A proline-rich loop flanked by charged residues poses a mixed chemical problem: a binder meets nonpolar rings, exposed backbone and charges of both signs in one patch. Here that patch belongs to an ester cyclase from an Ignavibacteria bacterium, and the binder is an antibody Fv. All structures and effects on binding are computed from a model's view of the interface, not measured.

Target: MKAGKVVEEFLTAIENNNFTKADNFLSKDFKAVGLGPDPLNSDEFLGAHLALNKGLPDFRFNFKITEDRADRVYLKVKITGTHKNTIPSPAPGIKAIPATNKSVVMPEEPVEITVKDNKITKLKLVHVDGGGLMGLMKQLGVELPAEVTH

Starting design: VH: EVQLVESGPALVKPTQTLTLTCSFSGFSLSTSSTYVSWIRQPPGKALEWLALISLAESSNYITYSSSLKTRLTISKDTSKSQVVLTMTNMDPVDTATYYCARVQPKIFTGTQWFDLWGRGTLVTVSS VL: QPVLTQPPSASGTPGQRVTISCSGSSSNIEVYLVSWYQQVPGTAPKLLIYGNKNRASGVPDRFSGSKSATSASLAISGLQSEDEADYYCAARDDSGDNSHVFGGGTKLTVL

Folding the sequences together gives this model.
Amino acid sequence: MKAGKVVEEFLTAIENNNFTKADNFLSKDFKAVGLGPDPLNSDEFLGAHLALNKGLPDFRFNFKITEDRADRVYLKVKITGTHKNTIPSPAPGIKAIPATNKSVVMPEEPVEITVKDNKITKLKLVHVDGGGLMGLMKQLGVELPAEVTH
Amino acid sequence: EVQLVESGPALVKPTQTLTLTCSFSGFSLSTSSTYVSWIRQPPGKALEWLALISLAESSNYITYSSSLKTRLTISKDTSKSQVVLTMTNMDPVDTATYYCARVQPKIFTGTQWFDLWGRGTLVTVSS
Amino acid sequence: QPVLTQPPSASGTPGQRVTISCSGSSSNIEVYLVSWYQQVPGTAPKLLIYGNKNRASGVPDRFSGSKSATSASLAISGLQSEDEADYYCAARDDSGDNSHVFGGGTKLTVL
């Protein structure tokens, strides 16, 4: 399977709330980097997305693959959704976030994904102003405590 | 070596205030947030979570069990490597072993777990 | 009525596989990762499983955890006499403003 197809099916599985299928695309040593100060393993990354899908049932990545190489996929995401339901806590020391009914339109964010043997081994979110969890929470009017921004 | 040690009175009379201290050592506070939690267990009964506090110097985050929050106060003194729990208006049903435990939180998940436990201290409340 | 429900007891013979269930809800197990603790009588609890399925340091491979929807399960294969203990599941819970809840515990007897 081509690397770009693996990435497309992975992101689509998340959008469709099929986290069992999404997990099958991840390697045992999978790491997500660039989302905060620490890398996330597969359970943490998928758990964060499950929480977002619960709060924003219309969550979409709106992804566009810009380059598809043998073991590396470059893409851009532009996350959208409406905060219609409670978001389970996105970080330690923070309560679940009641629905605000605000719409989220994230800036375009570059993403780099490494694929080996039809498994994703690494996902890197490239920092942009207003991106990431901080940017999403700011659009909802939620301030994160200092220890999660560190 | 990473350790937590609970200390406090073994015997308390009804209506008195209980004060327990968790002394911790070997924790690295320079890399990520760490929390300390108190959990109790009445003899022969299940574990019950009581309270949690962040050890980060920049944080005042504290949470309490909803059923007990009016009776509980948790505080920290990181210069002494201590966390203190105070529980007011003690009753014989509060007889339990009280544990402190380390919580290692993970960023981008609200999920936490208790990766290191003290040995516990038995507190008996008798009239 | 406990927020997380476990059977009060379980039993097996050496070499068998035993499963301990933990039933929760959309305010806890569905959305938060589960941990499991082993408590040998007279001792403090110790972490066994975290993040639904990850074994804590020093925990043998015969212990495994899983989660499906609002339920979690601890499985012990190749049961041994030293596995006789109380077992607790735990998760974050958003109902009633509680940050953490434990199941009622399961007493495992090795026959």

Binder residues are marked HC (heavy chain) or LC (light chain), and unmarked residues are the target's. Numbering is sequential along each chain. Each round makes replacements in the template, the best design so far, and is compared with it.

## Round 1: LC R92M, LC D94F

LC R92 hydrogen-bonds to S89 and the I94 backbone, while LC D94 grazes P88 and A96. True or false: these replacements would favor binding?

False; they are predicted to disfavor it. LC F94 rests on P88, but methionine makes neither hydrogen bond, and HC G110 loses its backbone bond to S89. The new packing apparently fails to compensate.

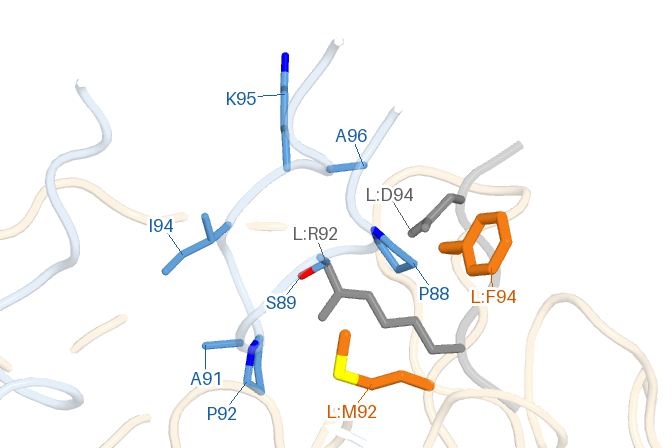
LC R92M and LC D94F beside P88, S89 and I94, with old side chains gray, new ones orange and target residues blue. Only one of the repeated predictions is pictured each time, with dashes for its possible hydrogen bonds; only those that persist from model to model count as bonds in the text.

## Round 2: HC Y35F, LC N98D

HC Y35 hydrogen-bonds to E147 and the P92 backbone; LC N98 has no lasting contact. Put plainly, do the replacements help or harm binding?

They help, by prediction, and both enter the template. HC F35 lies against P92, G93 and E147, LC D98 meets K95, and LC N52 gains contact with D43. The hydroxyl seems dispensable, and an acid may suit the nearby lysine, though neither change is tested alone.

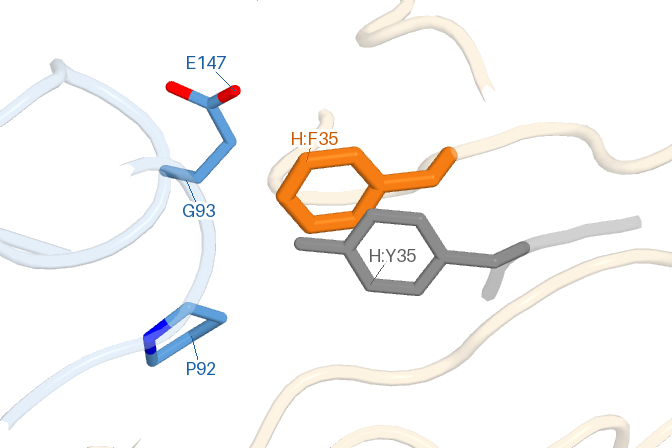
HC Y35F with P92, G93 and E147.

## Round 3: HC T109N, LC R92N

HC T109 touches E44 and shares a backbone hydrogen bond with P90; LC R92 bonds to S89 and I94. Is this variant predicted to strengthen or weaken binding?

It is predicted to weaken it, so the template stays. Both asparagines merely skim the loop, and HC F35 leaves G93. Lost hydrogen bonding is a plausible cause, at either position.

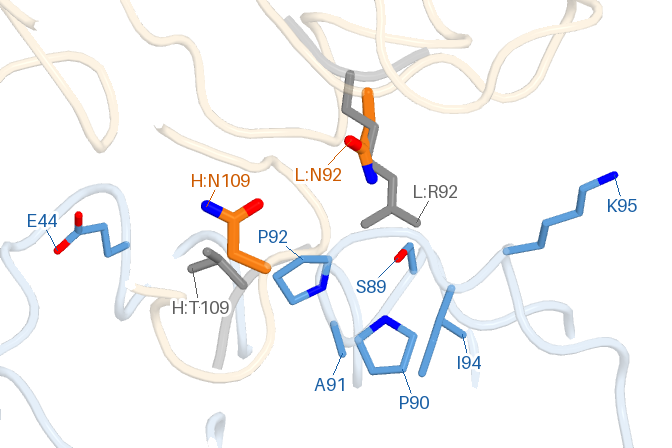
HC T109N and LC R92N near E44, S89, P90 and I94.

## Round 4: HC K106Q, HC G110V

HC K106 forms a salt bridge with E44, bonds to the P39 backbone and touches L40. HC G110 brushes the loop from S89 to P92. Does this pair strengthen or weaken the complex?

It greatly weakens the modelled complex and is dropped. No reliable bound arrangement emerges, so there are no new contacts to read. Removing the charge or crowding the loop with a branched side chain could be responsible.

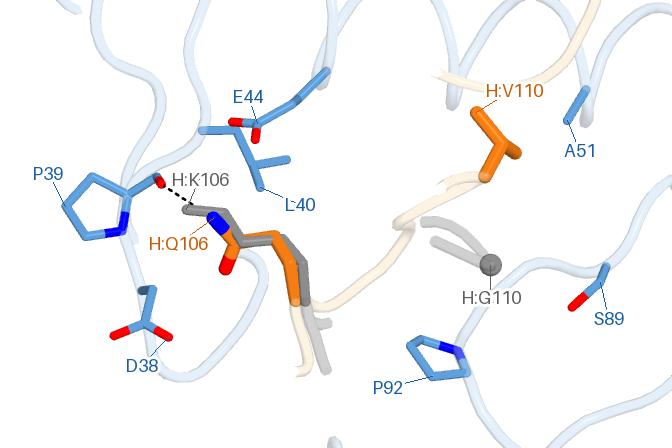
HC K106Q and HC G110V, shown with P39, E44, S89 and P92.

## Round 5: HC I107E, HC G110L

HC I107 sits against G36, P37 and V148, while HC G110 lightly touches the loop. What is the impact on binding strength?

Predicted strength falls sharply, and neither replacement is kept. HC E107 retains P37 and bonds to the H150 backbone, and HC L110 meets P90. However, HC T109 loses its bond to P90 and LC D98 leaves K95. Leucine may displace the neighboring backbone, and glutamate may suit its largely nonpolar surroundings poorly.

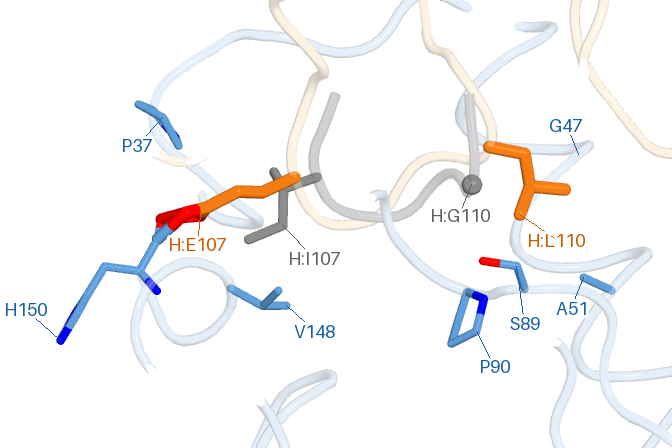
HC I107E and HC G110L among P37, P90, V148 and H150.

## Round 6: HC T34R, HC F108H

HC T34 makes no persistent contact, and HC F108 nestles against L35 and L133. Would you expect these replacements to loosen the binder's hold?

No, the computed hold is about the same, and the template stands. HC H108 keeps both leucines, adds L40 and bonds to the L35 and P90 backbones; HC R34 only grazes E147. The new bonds may offset the cost of burying a more polar ring.

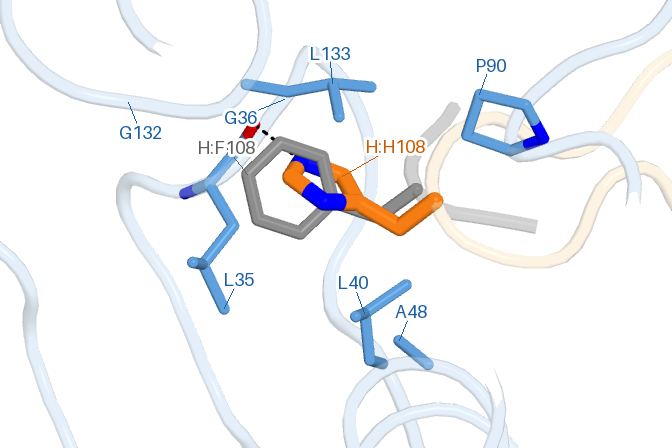
HC F108H with L35, L40, P90 and L133.

## Round 7: HC P105D, LC L33F

HC P105 rests on P92, and LC L33 on D43 and E44. True or false: relative to the template, this pair would favor binding?

False; predicted binding is far weaker, and the pair is discarded. The binder cannot be placed with confidence, so contacts offer no explanation. Aspartate puts a charge where a nonpolar ring sits, and phenylalanine may crowd the acidic helix.

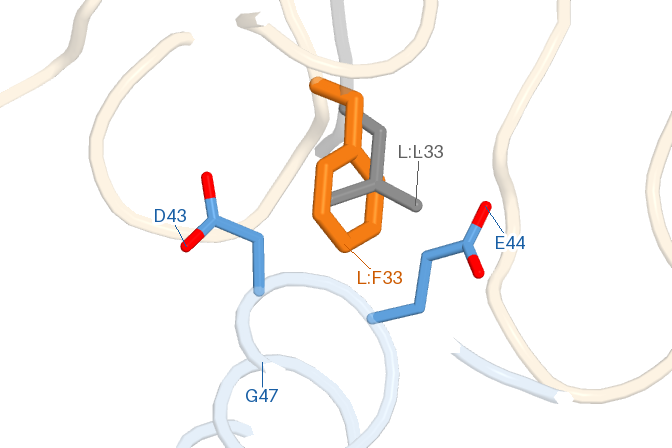
LC L33F, shown with D43, E44 and G47.

## Round 8: LC K53R, LC D94Y

LC K53 touches N41, bonds to S42 and forms a salt bridge with D43. LC D94 scarcely reaches P88, S89 and A96. Simply put, does this pair help or harm?

It helps predicted binding, and both replacements join the template. Arginine preserves the hydrogen bond and salt bridge, while tyrosine covers T86, P88 and A96. HC Q112 gains a bond to the P92 backbone, and LC R92 to those of A91 and P92. Better seating on the loop is a likely reason, though the credit cannot be divided.

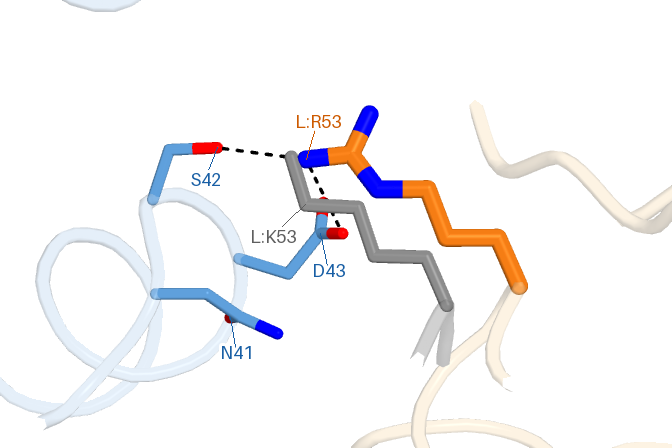
LC K53R beside N41, S42 and D43.

## Round 9: HC K106H, LC Y94I

HC K106 pairs with E44 and bonds to the P39 backbone; LC Y94 spans T86, P88 and A96. Is the variant predicted to bind more strongly or more weakly?

Much more weakly, the prediction says, so the template is unchanged. Histidine hydrogen-bonds to E44 but lacks the salt bridge and the P39 bond, and isoleucine misses T86. As in round 4, losing the lysine's charge and reach may be costly.

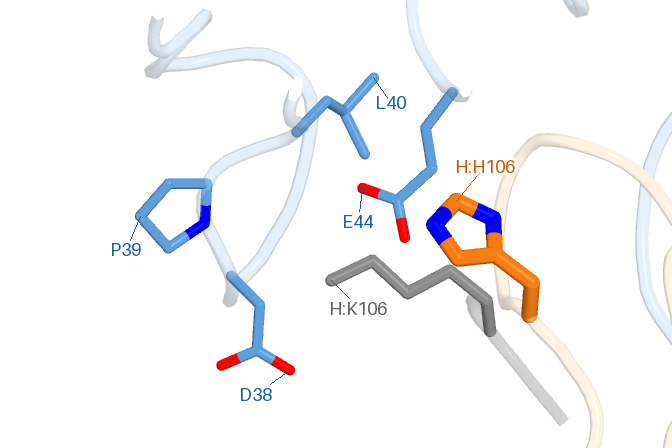
HC K106H near P39, L40 and E44.

## Round 10: HC G110R, LC N52W

HC G110 skims the loop, and LC N52 touches and hydrogen-bonds to D43. Do these replacements strengthen or weaken the complex?

They weaken it in the model and are set aside. Arginine bonds to the G47 and S89 backbones and contacts A51 and P90, while tryptophan keeps the D43 interactions. Yet LC L33 loses D43 and E44, and HC S33 loses E147, suggesting that added bulk shifts other residues off the target.

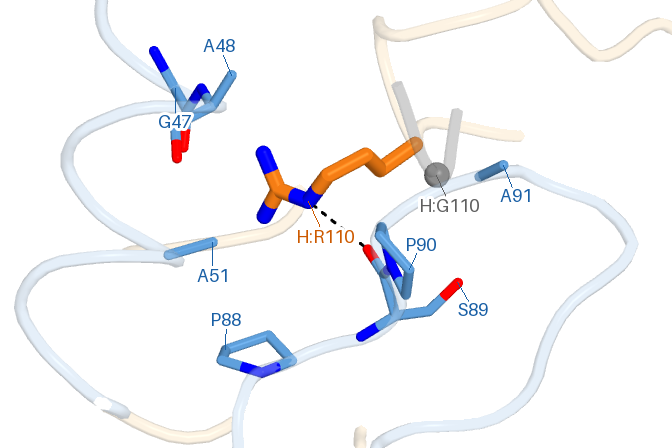
HC G110R with G47, A51, S89 and P90.

## Round 11: HC F108I, LC Y32S

HC F108 contacts L35 and L133; LC Y32 lies on S89 and bonds to its backbone. What happens to binding strength?

Computed strength drops steeply, and the template stays. Isoleucine keeps both leucines and adds L40, but serine has no stable contact. Bonds from HC Q112 to P92 and LC R92 to A91 also vanish, making the missing tyrosine the likelier cause.

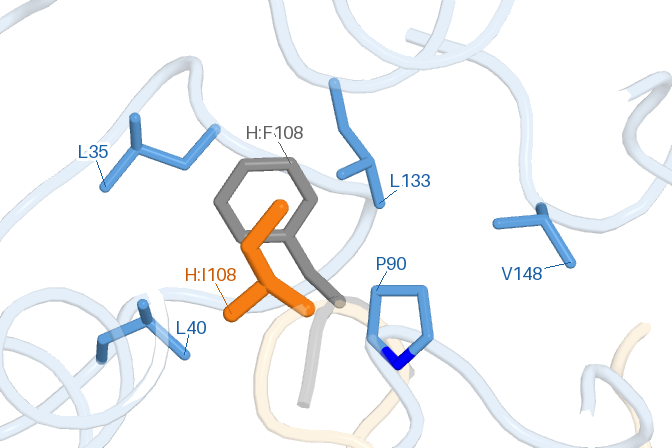
HC F108I among L35, L40 and L133.

## Round 12: LC N52S, LC R92L

LC N52 bonds to D43, and LC R92 to S89 and the backbones of A91, P92 and I94. Would you expect this pair to loosen the hold?

Yes, the predicted hold is far looser, and the pair is rejected. Serine hardly reaches D43, leucine disengages, and HC Q112 loses its P92 bond. Giving up polar contacts on helix and loop together may explain the size of the loss.

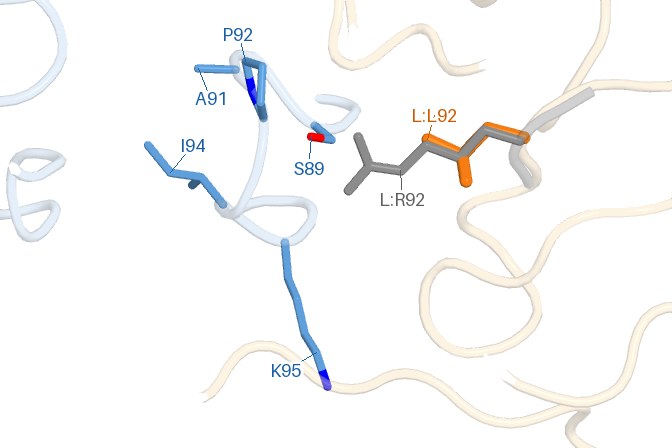
LC R92L with S89, A91, P92 and I94.

## Round 13: HC I107V, LC R92S

HC I107 touches P37 and V148, while LC R92 hydrogen-bonds along the loop. True or false: these replacements would favor binding?

False; predicted binding is essentially unaffected, and the template is retained. Valine just grazes P92, serine makes no lasting contact, and HC Q112 leaves P92. New backbone bonds, from HC G110 to S89 and LC D98 to A96, may compensate. The arginine is evidently dispensable here, so earlier losses cannot simply be pinned on its removal.

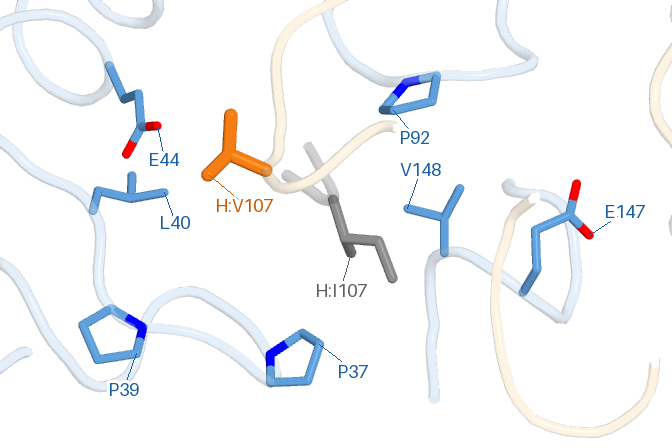
HC I107V with P37, P92 and V148.

## Round 14: LC S26D, LC Y94P

LC S26 brushes K54, and LC Y94 covers T86, P88 and A96. In plain terms, do the replacements help or harm?

They severely harm modelled binding and are not kept. Aspartate finds no steady partner, and proline rests on S89 instead. Contacts also shift across the HC, with HC F108 leaving L35 and meeting M137. Losing the aromatic ring and constraining the backbone may reseat the binder.

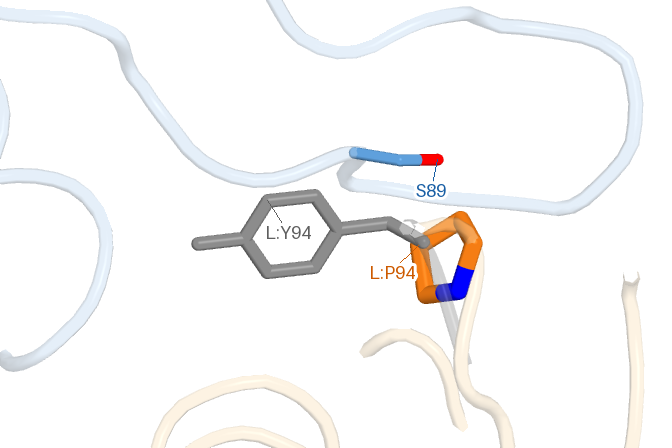
LC Y94P beside S89, with the old binder laid onto the new pose.

## Round 15: HC P105D, HC T111R

HC P105 sits against P92, which HC T111 only grazes. Is this variant predicted to strengthen or weaken binding?

It is predicted to weaken it, and the template stands. Aspartate still touches P92 and arginine forms a salt bridge with E44, but HC Q112 loses P92 and HC S33 loses E147. Together with round 7, this suggests that HC P105D is unfavorable, perhaps because proline shapes the binder's loop.

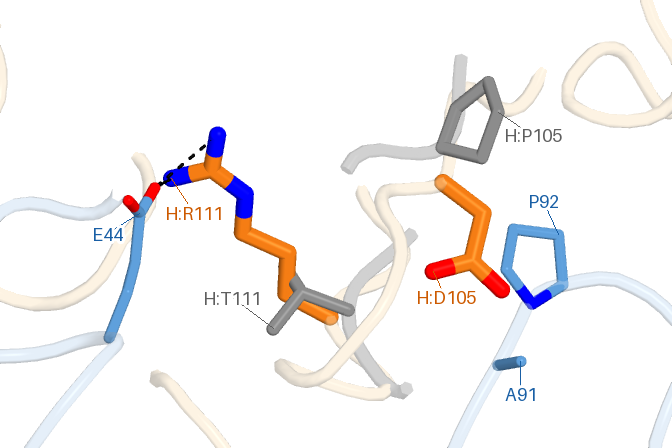
HC T111R and HC P105D near E44, A91 and P92.

## What the target wants

The best design is the round 8 template, carrying HC Y35F, LC K53R, LC D94Y and LC N98D. Its predicted binding is far better than the starting design's, and its interface is modelled with confidence.

Final design: VH: EVQLVESGPALVKPTQTLTLTCSFSGFSLSTSSTFVSWIRQPPGKALEWLALISLAESSNYITYSSSLKTRLTISKDTSKSQVVLTMTNMDPVDTATYYCARVQPKIFTGTQWFDLWGRGTLVTVSS VL: QPVLTQPPSASGTPGQRVTISCSGSSSNIEVYLVSWYQQVPGTAPKLLIYGNRNRASGVPDRFSGSKSATSASLAISGLQSEDEADYYCAARDYSGDDSHVFGGGTKLTVL

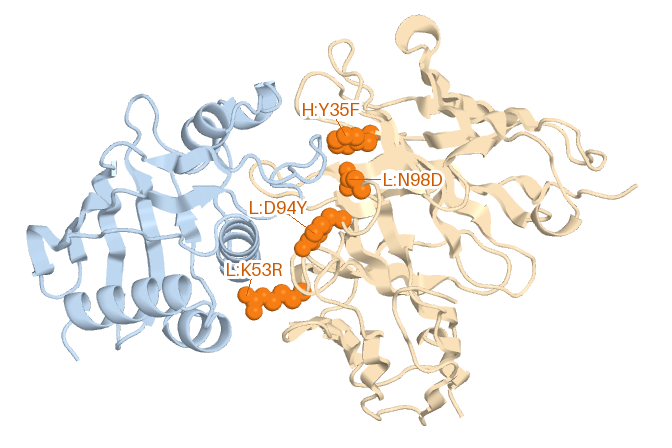
The final complex, with the target pale blue, the binder pale orange and side chains that differ from the start as orange spheres.

Because replacements come in pairs, preferences at single positions are inferences. Around the target's proline-rich loop, the predictions favor rings: HC F35, HC P105, LC Y32 and LC Y94. HC Q112 and LC R92 add hydrogen bonds to its backbone, although one variant manages without them. Near L35 and L133, either phenylalanine or histidine appears acceptable at HC 108, and a nonpolar isoleucine or valine suits HC 107.

At the edges, the predictions favor complementary charges: HC K106 against E44, LC R53 against D43 with support from LC N52, LC E30 against K54, and LC D97 and LC D98 near K95.

They disfavor designs that enlarge HC G110, remove the charge of HC K106, put acids at HC 105 or HC 107, or trade LC Y32 or LC Y94 for smaller side chains. Extra contacts offer little predicted benefit when they disturb the fit elsewhere.